The target is the formate dehydrogenase F4B subunit from Rhizobiaceae: MSTAADIEAYFDLVAAHQRRDPALTPLQAGILSGADLGIATDTRTFARALGIAHALVLRELAALVERDVGIRIIRRDERTMRVFYAFNSDG

The starting binder is an antibody Fv: VH: EVQLLESGGGLVQPGGSLRLSCAASGFTISRKNLSWVRQAPGKGLEWVSSIRSYGGVTYYADSVKGRFTISRDNSKNTLYLQMNSLRAEDTAVYYCARMFGVNNSGRKDRHVWGQGTTVTVSS VL: QAVLTQPASLSASPGASASLTCTLRSGIDVDDKFIYWYQQKPGSPPQYLLRYFDDDDKQQGSGVPSRFSGSKDASANAGILLISGLQSEDEADYYCMIKHGTTLVFGGGTKLTVL

Predicted structure:
């Protein structure tokens, strides 16, 4: 669950990312925004925060990683299917 | 070795301006999450401003919004805090910090704080 | 009402454990937040200890002993820093921090005394 402040920040940042990179889908920009704001840094947490299917997040993350926009896979948990990711802060 | 070193602090009158610098060594500041955090004498930590890994995105505490500007110069590997319209309540030690990073397989985290630079705003 | 509340002071004996709480304001759910913890000794900058979201998503800072650990108490809406096997060098100020909207928010800090 997110606060009103987190929700507002999230959508503002999604718009900012899409203005900077119009090729990003809203969900791809959402993954970057959620990581930046500390809302989620794994696919299941993000899916729950947004109320969307985990499989959709997995697909969008995979596409996002291939675009080399600074998102990196840290680890995969095969038991839970969670994929943990980081946004460019690792250098 | 990873280091941050702040400079530019000093004594300034209310309404004055000051520019703080934070020189990074051992890593490049481009595309990194960097922050200014301050601590008034005898008080706790207060976040001031951040510049996020995706360049150009900046955030400010409400107490400094409109008066302070965070920026970075990648060619000089230096983060800045321009402080305008200074007030007595801005008196503090100002720290530059890299506060976020995800340690991936085999890498150490990259969290680091500078030693701080003192800003005193007094008549 | 403060976004994060920490007790101002806490005392514990060498060898014992200290449990430092960081309580989030009503309306902010601790289960939705990474809780970051910092240690500060007199005359020094803060140092990162660890962050905790859940048991599958946590990070120990470089060189931070394993006797420092993070957890959450959902019923109290609080992040917890546990320090076991207390040593004299653990005497310090401890701050929690969260990301909240576009801001970072620190707690007021807890002064831990090891007697």
């Amino acid at each position: 669950m997110s606060t009103a402040a987190d929700i507002e920040a999230y959508f503002d940042l999604v718009a900012a990312h899409q203005r900077r990179d119009p090729a990003l889908t809203p969900l791809q920009a959402g993954i970057l925004s959620g990581a930046d704001l500390g809302i989620a840094t794994d696919t299941r947490t993000f899916a729950r925060a947004l109320g969307i299917a985990h499989a959709l997040v997995l697909r969008e993350l995979a596409a996002l990683v291939e675009r080399d926009v600074g998102i990196r896979i840290i680890r995969r948990d095969e038991r839970t299917m969670r994929v943990f990711y980081a946004f460019n802060s690792d250098g | 070795e990873v280091q941050l070193l702040e400079s530019g602090g000093g004594l300034v009158q209310p309404g004055g301006s000051l520019r703080l610098s934070c020189a990074a060594s051992g890593f490049t500041i481009s595309r990194k999450n960097l922050s200014w955090v301050r601590q008034a004498p005898g008080k706790g930590l207060e976040w001031v401003s951040s510049i996020r890994s995706y360049g150009g995105v900046t955030y400010y505490a409400d107490s400094v919004k409109g008066r302070f500007t965070i920026s970075r110069d990648n060619s000089k590997n230096t983060l800045y805090l321009q402080m305008n319209s200074l007030r007595a309540e801005d008196t503090a030690v100002y720290y530059c910090a890299r506060m976020f990073g995800v340690n991936n397989s085999g890498r150490k985290d990259r969290h680091v704080w500078g030693q701080g630079t003192t800003v005193t705003v007094s008549s | 009402q403060a976004v994060l509340t920490q007790p101002a002071s806490l005392s514990a004996s060498p060898g014992a454990s200290a449990s430092l709480t960081c309580t989030l304001r009503s309306g902010i759910d601790v289960d939705d937040k990474f809780i970051y913890w910092y240690q500060q000794k007199p005359g020094s900058p803060p140092q990162y200890l660890l962050r905790y979201f859940d048991d599958d998503d946590k990070q120990q800072g470089s060189g931070v002993p394993s006797r420092f650990s993070g957890s959450k108490d959902a019923s109290a809406n609080a992040g917890i820093l546990l320090i076991s096997g207390l040593q004299s060098e653990d005497e310090a100020d401890y701050y929690c921090m969260i990301k909240h909207g576009t801001t970072l928010v620190f707690g007021g800090g807890t002064k831990l005394t090891v007697l």

The heavy-chain loops meet target helix residues L13, H17, R20 and D36, along with I74 and the C-terminal region. The light-chain loops reach the target's N-terminal region, L37, T45 and strand residues R75, R82 and F84. Numbering is sequential along each chain. All structures and outcomes come from computation, with no assay behind them. Each mutant is compared with the reference, the best design so far, which is initially the starting Fv.

## Heavy-chain Y59K + light-chain F53L + K99F

Heavy-chain Y59 hydrogen-bonds to target D36, and light-chain F53 rests on target T45. Light-chain K99 bonds to the target D36 backbone and lies against L37. Together the mutations are predicted to hurt binding severely. No reliable complex emerges, though the loss of hydrogen-bond donors near target D36 is a plausible cause.

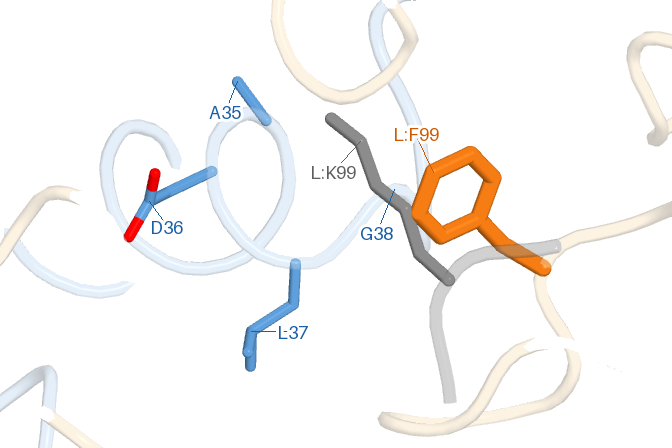
Light-chain K99F beside target D36 and L37, with the old side chain gray, the new one orange and target residues blue. Here and below, any dashes link polar atoms that lie close in one sampled model; the description keeps to bonds found in a majority of the models.

## Heavy-chain G101I + light-chain D32N + G101L

Heavy-chain G101 grazes target S89 and D90, and light-chain D32 grazes target M1, S2 and G38. The light-chain G101 backbone hydrogen-bonds to target D6. If these mutations are introduced, the predicted result is a large impairment. The binding geometry becomes uncertain; either glycine site may lack room for a branched side chain.

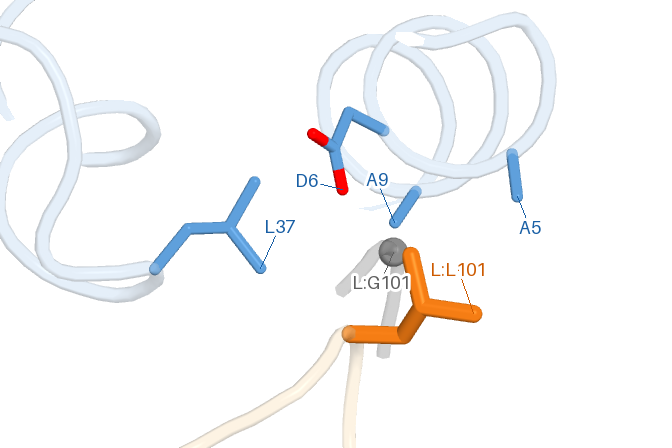
Light-chain G101L with target A5, D6, A9 and L37.

## Heavy-chain R52K + G101I

Heavy-chain R52 holds target D36 through a salt bridge, packing and a hydrogen bond to its backbone, while heavy-chain G101 makes only marginal contact. The computed effect on binding, judged against the reference, is a large reduction. The Fv has no dependable placement. Lysine keeps the charge but may not reproduce arginine's hydrogen bonds, although the isoleucine could equally be responsible.

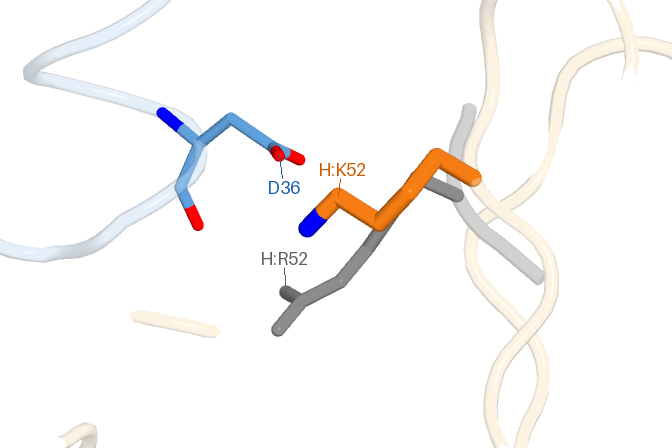
Heavy-chain R52K, overlaid on the reference pose, beside target D36.

## Heavy-chain S53H + light-chain D57L

Heavy-chain S53 sits against target N88. Light-chain D57 hydrogen-bonds to target T41 and touches F84, close to the like-charged D42. The pair is expected to weaken binding greatly, and the new contacts cannot be assigned. Any relief of charge repulsion may be outweighed by the lost hydrogen bond or by histidine's bulk.

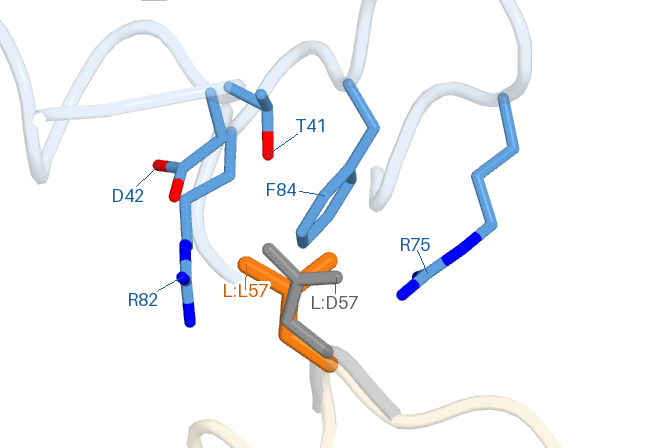
Light-chain D57L, overlaid on the reference pose, with target T41, D42 and F84.

## Heavy-chain S105D + light-chain D57Y

Heavy-chain S105 brushes target I74, and light-chain D57 contacts target T41 and F84. With both replaced, modelled binding is strongly impaired and no trustworthy pose results. Tyrosine may be too large for the site, or the new aspartate may be poorly suited to a hydrophobic neighbor.

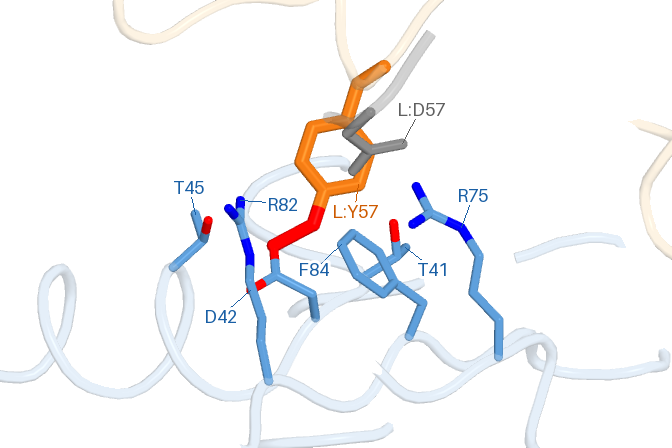
Light-chain D57Y with target T41, D42, T45 and F84.

## Heavy-chain S53H + G101H + light-chain D56Q

Heavy-chain S53 and G101 lie by target N88 and S89, respectively. Light-chain D56 forms a salt bridge with target R82 and a backbone hydrogen bond to R75. The predicted effect is a steep reduction in binding, without a settled structure. The histidines may crowd the target's C-terminal region, and glutamine cannot form a salt bridge.

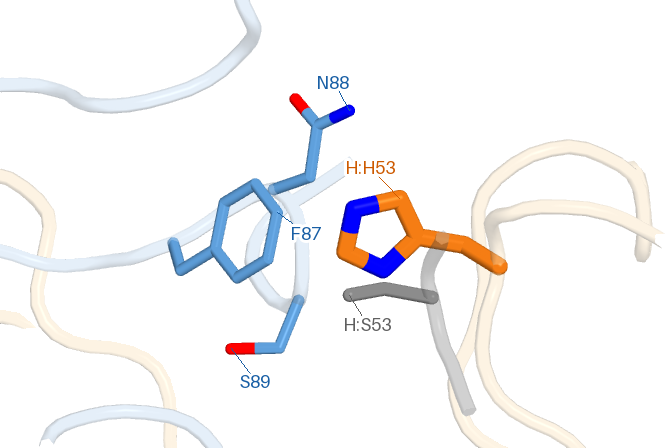
Heavy-chain S53H, overlaid on the reference pose, with target F87, N88 and S89.

## Heavy-chain R31K + F100H + light-chain D56S

Heavy-chain R31 and F100 lightly touch target N88 and S89, respectively, while light-chain D56 pairs with target R82. This combination is predicted to hurt binding. Heavy-chain K31 now touches target G91 and bonds to its backbone, but heavy-chain H100 has no stable partner. Light-chain S56 keeps the backbone bond to target R75 without a salt bridge, a loss that may outweigh the gain.

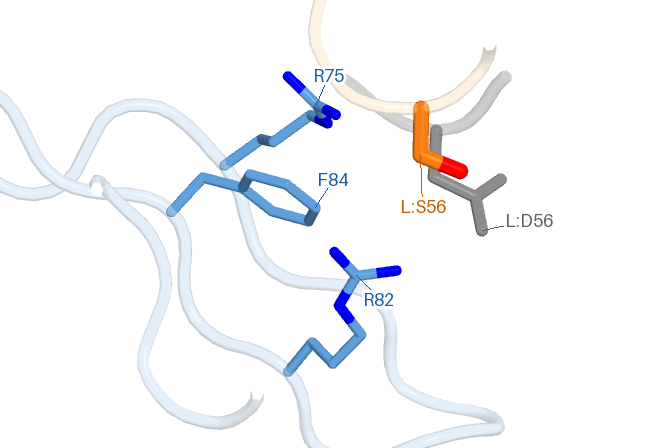
Light-chain D56S with target R75, R82 and F84.

## Heavy-chain V57L + R98P + light-chain G101R

Heavy-chain V57 rests on target L13, heavy-chain R98 has no persistent target contact, and light-chain G101 bonds to target D6. Introducing these mutations sharply impairs computed binding and leaves the interface unresolved. Proline may distort the base of CDR-H3, or arginine may not fit where glycine sits, despite the nearby negative charge.

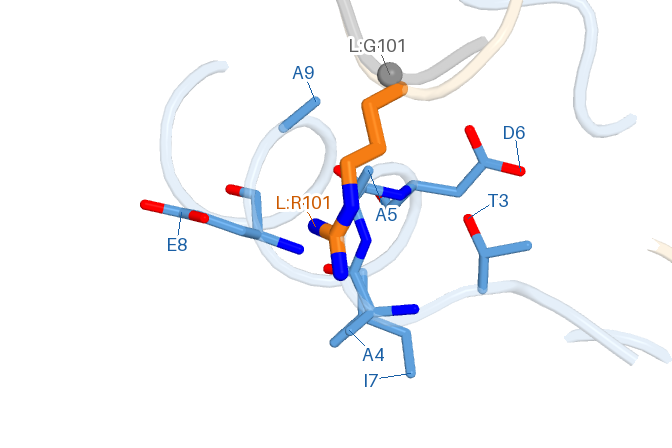
Light-chain G101R, overlaid on the reference pose, along target T3 to A9.

## Heavy-chain R31K + Y59F + light-chain D32L

Heavy-chain R31 and light-chain D32 only skim the target, whereas heavy-chain Y59 hydrogen-bonds to target D36. Relative to the reference, the expected effect is a large loss of binding. No reliable contacts can be read. Phenylalanine lacks tyrosine's bonding hydroxyl, which offers one explanation, but that mutation is not tested alone.

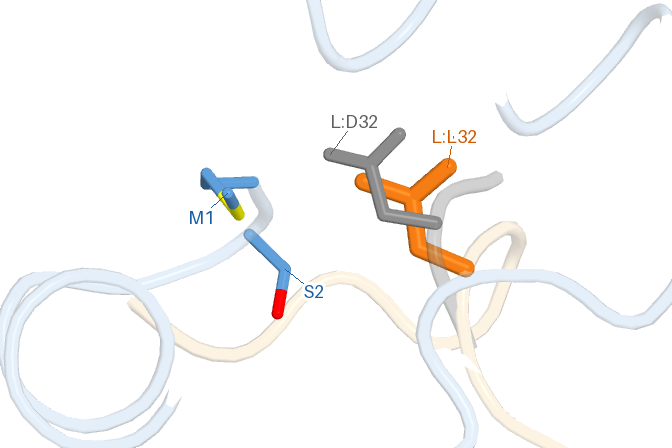
Light-chain D32L beside target M1 and S2.

## Heavy-chain V102T + light-chain D54S + G101L

Heavy-chain V102 lies against target I74, light-chain D54 forms a salt bridge with target R82, and light-chain G101 bonds to target D6. This mutant is predicted to bind far less well, with an uncertain orientation. A more polar contact, a lost charge pair and a crowded glycine site could each contribute.

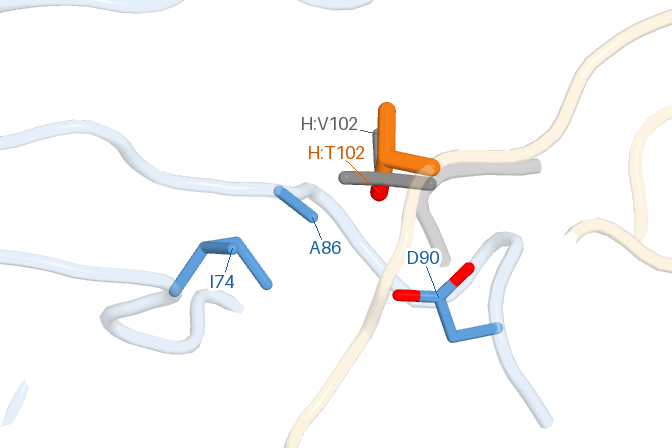
Heavy-chain V102T, overlaid on the reference pose, with target I74, A86 and D90.

## Heavy-chain F100L + light-chain D56Y

Heavy-chain F100 grazes target S89, and light-chain D56 engages target R75 and R82. When both are mutated, the prediction is severe impairment and no convincing complex. Like glutamine and serine, tyrosine leaves light-chain position 56 uncharged, which may suit this charged patch poorly.

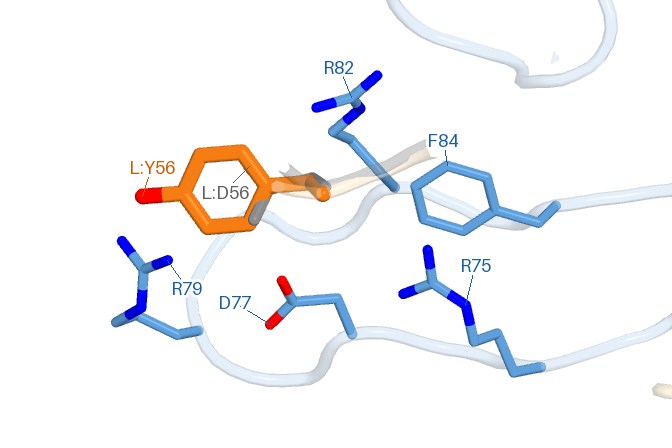
Light-chain D56Y, overlaid on the reference pose, with target R75, D77, R79 and R82.

## Heavy-chain N104L + light-chain D54Q

Heavy-chain N104 contacts target I74, and light-chain D54 pairs with target R82. The modelled effect on binding is a large reduction. The pose is too uncertain to interpret, but both mutants that neutralize light-chain D54 fare badly, consistent with a useful salt bridge.

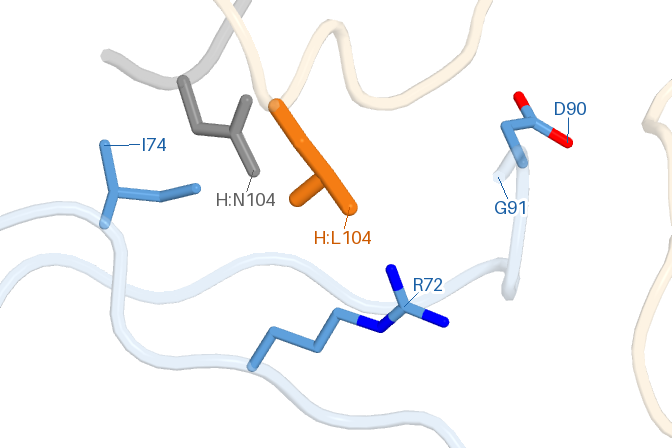
Heavy-chain N104L with target R72, I74, D90 and G91.

## Heavy-chain V57F + T58I + R98D

Heavy-chain V57 touches target L13, while heavy-chain T58 and R98 make no lasting target contact. These mutations are predicted to help binding, and the mutant becomes the reference. Heavy-chain F57 lies against target A16 and H17, suggesting that the ring covers this helix better than valine does. Heavy-chain I58 and D98 still lack steady contacts but could act through loop shape or charge, so the credit cannot be divided.

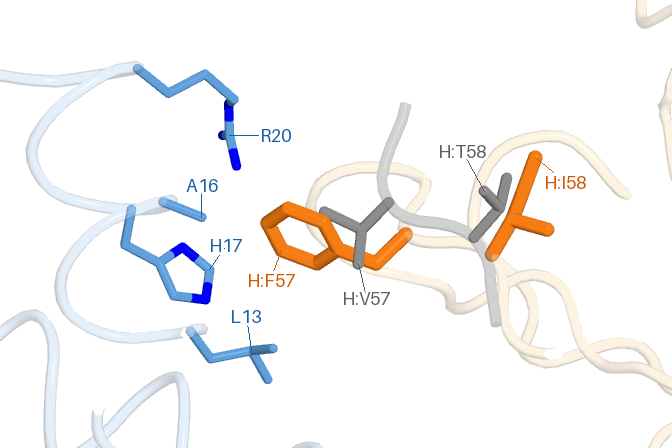
Heavy-chain V57F + T58I with target L13, A16, H17 and R20.

## Heavy-chain N33S + light-chain D56R

In the current reference, heavy-chain N33 has no stable target contact. Light-chain D56 bonds to target R75 and forms salt bridges with R79 and R82, but sits near the like-charged D77. If the pair is introduced, the predicted result is an improvement, and both mutations are carried forward.

Heavy-chain S33 gains no steady contact. Light-chain R56 keeps the backbone bond, lies against target D77 and R79, and forms a salt bridge with D77. This pairing and packing may offset the lost bridges and the repulsion from target R79, although an indirect contribution from the serine remains possible.

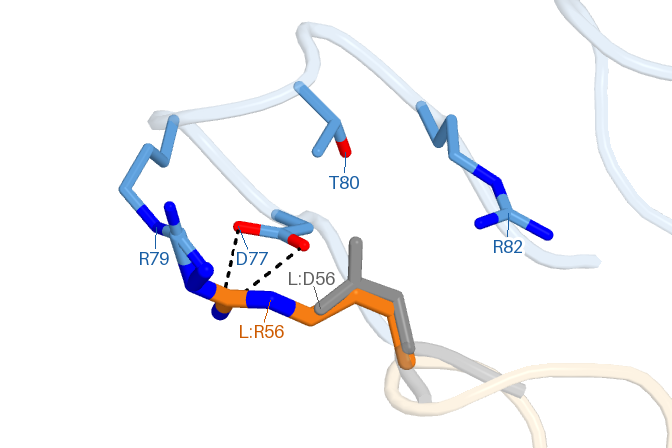
Light-chain D56R with target D77, R79, T80 and R82.

## Heavy-chain G55P + F57L + N104S

The heavy-chain G55 backbone bonds to target R20, heavy-chain F57 covers target A16, H17 and R20, and heavy-chain N104 rests on target R72. Judged against the reference, the computed effect is a large reduction in binding, so the mutations are not kept.

Heavy-chain P55 retains the bond and adds packing on target H17 and R20. However, heavy-chain L57 shifts to target L13 and A16, and heavy-chain S104 scarcely reaches target R72. Elsewhere, light-chain D57 gains a hydrogen bond to target T41, while light-chain R56 loses its packing against target R79. The smaller side chains may fit less closely, or proline may strain the loop.

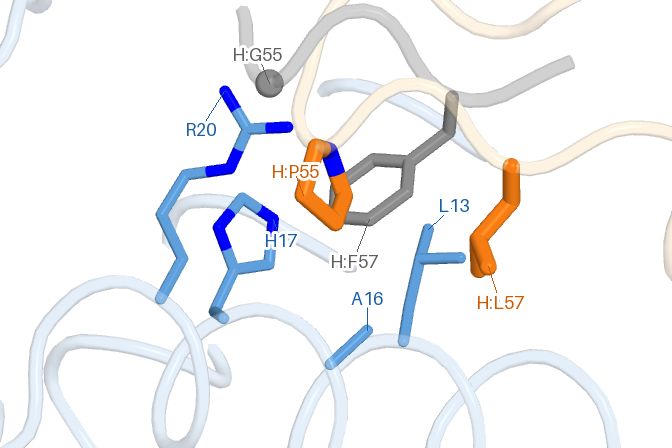
Heavy-chain G55P + F57L with target L13, A16, H17 and R20.

## Overall result and target preferences

The best design carries heavy-chain N33S + V57F + T58I + R98D and light-chain D56R, and is predicted to bind far better than the starting Fv: VH: EVQLLESGGGLVQPGGSLRLSCAASGFTISRKSLSWVRQAPGKGLEWVSSIRSYGGFIYYADSVKGRFTISRDNSKNTLYLQMNSLRAEDTAVYYCADMFGVNNSGRKDRHVWGQGTTVTVSS VL: QAVLTQPASLSASPGASASLTCTLRSGIDVDDKFIYWYQQKPGSPPQYLLRYFDDRDKQQGSGVPSRFSGSKDASANAGILLISGLQSEDEADYYCMIKHGTTLVFGGGTKLTVL

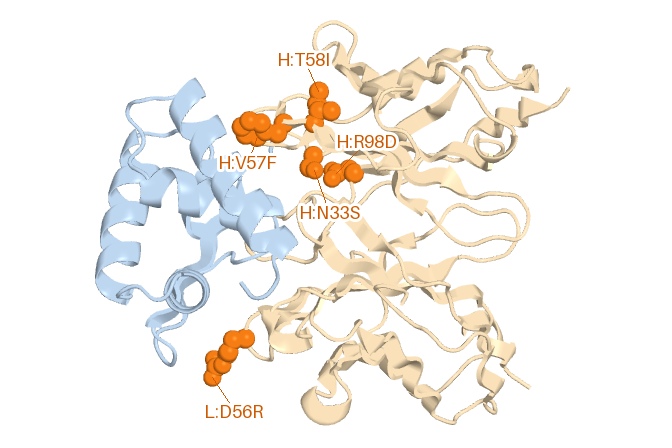
The final complex, with the target pale blue, the binder pale orange and side chains that differ from the start as orange spheres.

Because every mutant combines mutations, preferences at single positions are inferences. On the heavy-chain side, the predictions favor aromatic rings at positions 54 and 57 against the target helix around H17. They also favor heavy-chain R52 and Y59 as hydrogen-bond donors to target D36, and heavy-chain N104 against target R72.

On the light-chain side, they favor complementary charges: K33 with target D6, D54 with target R82, and R56 with target D77. Light-chain position 56 can form salt bridges with either charge, whereas its neutral replacements appear only in poorer mutants. Light-chain G101, whose backbone bonds to target D6, is best kept small.

The predictions argue against adding bulk at either chain's G101 or at heavy-chain S53, placing leucine or tyrosine at light-chain position 57, neutralizing light-chain D54, and removing the donors around target D36.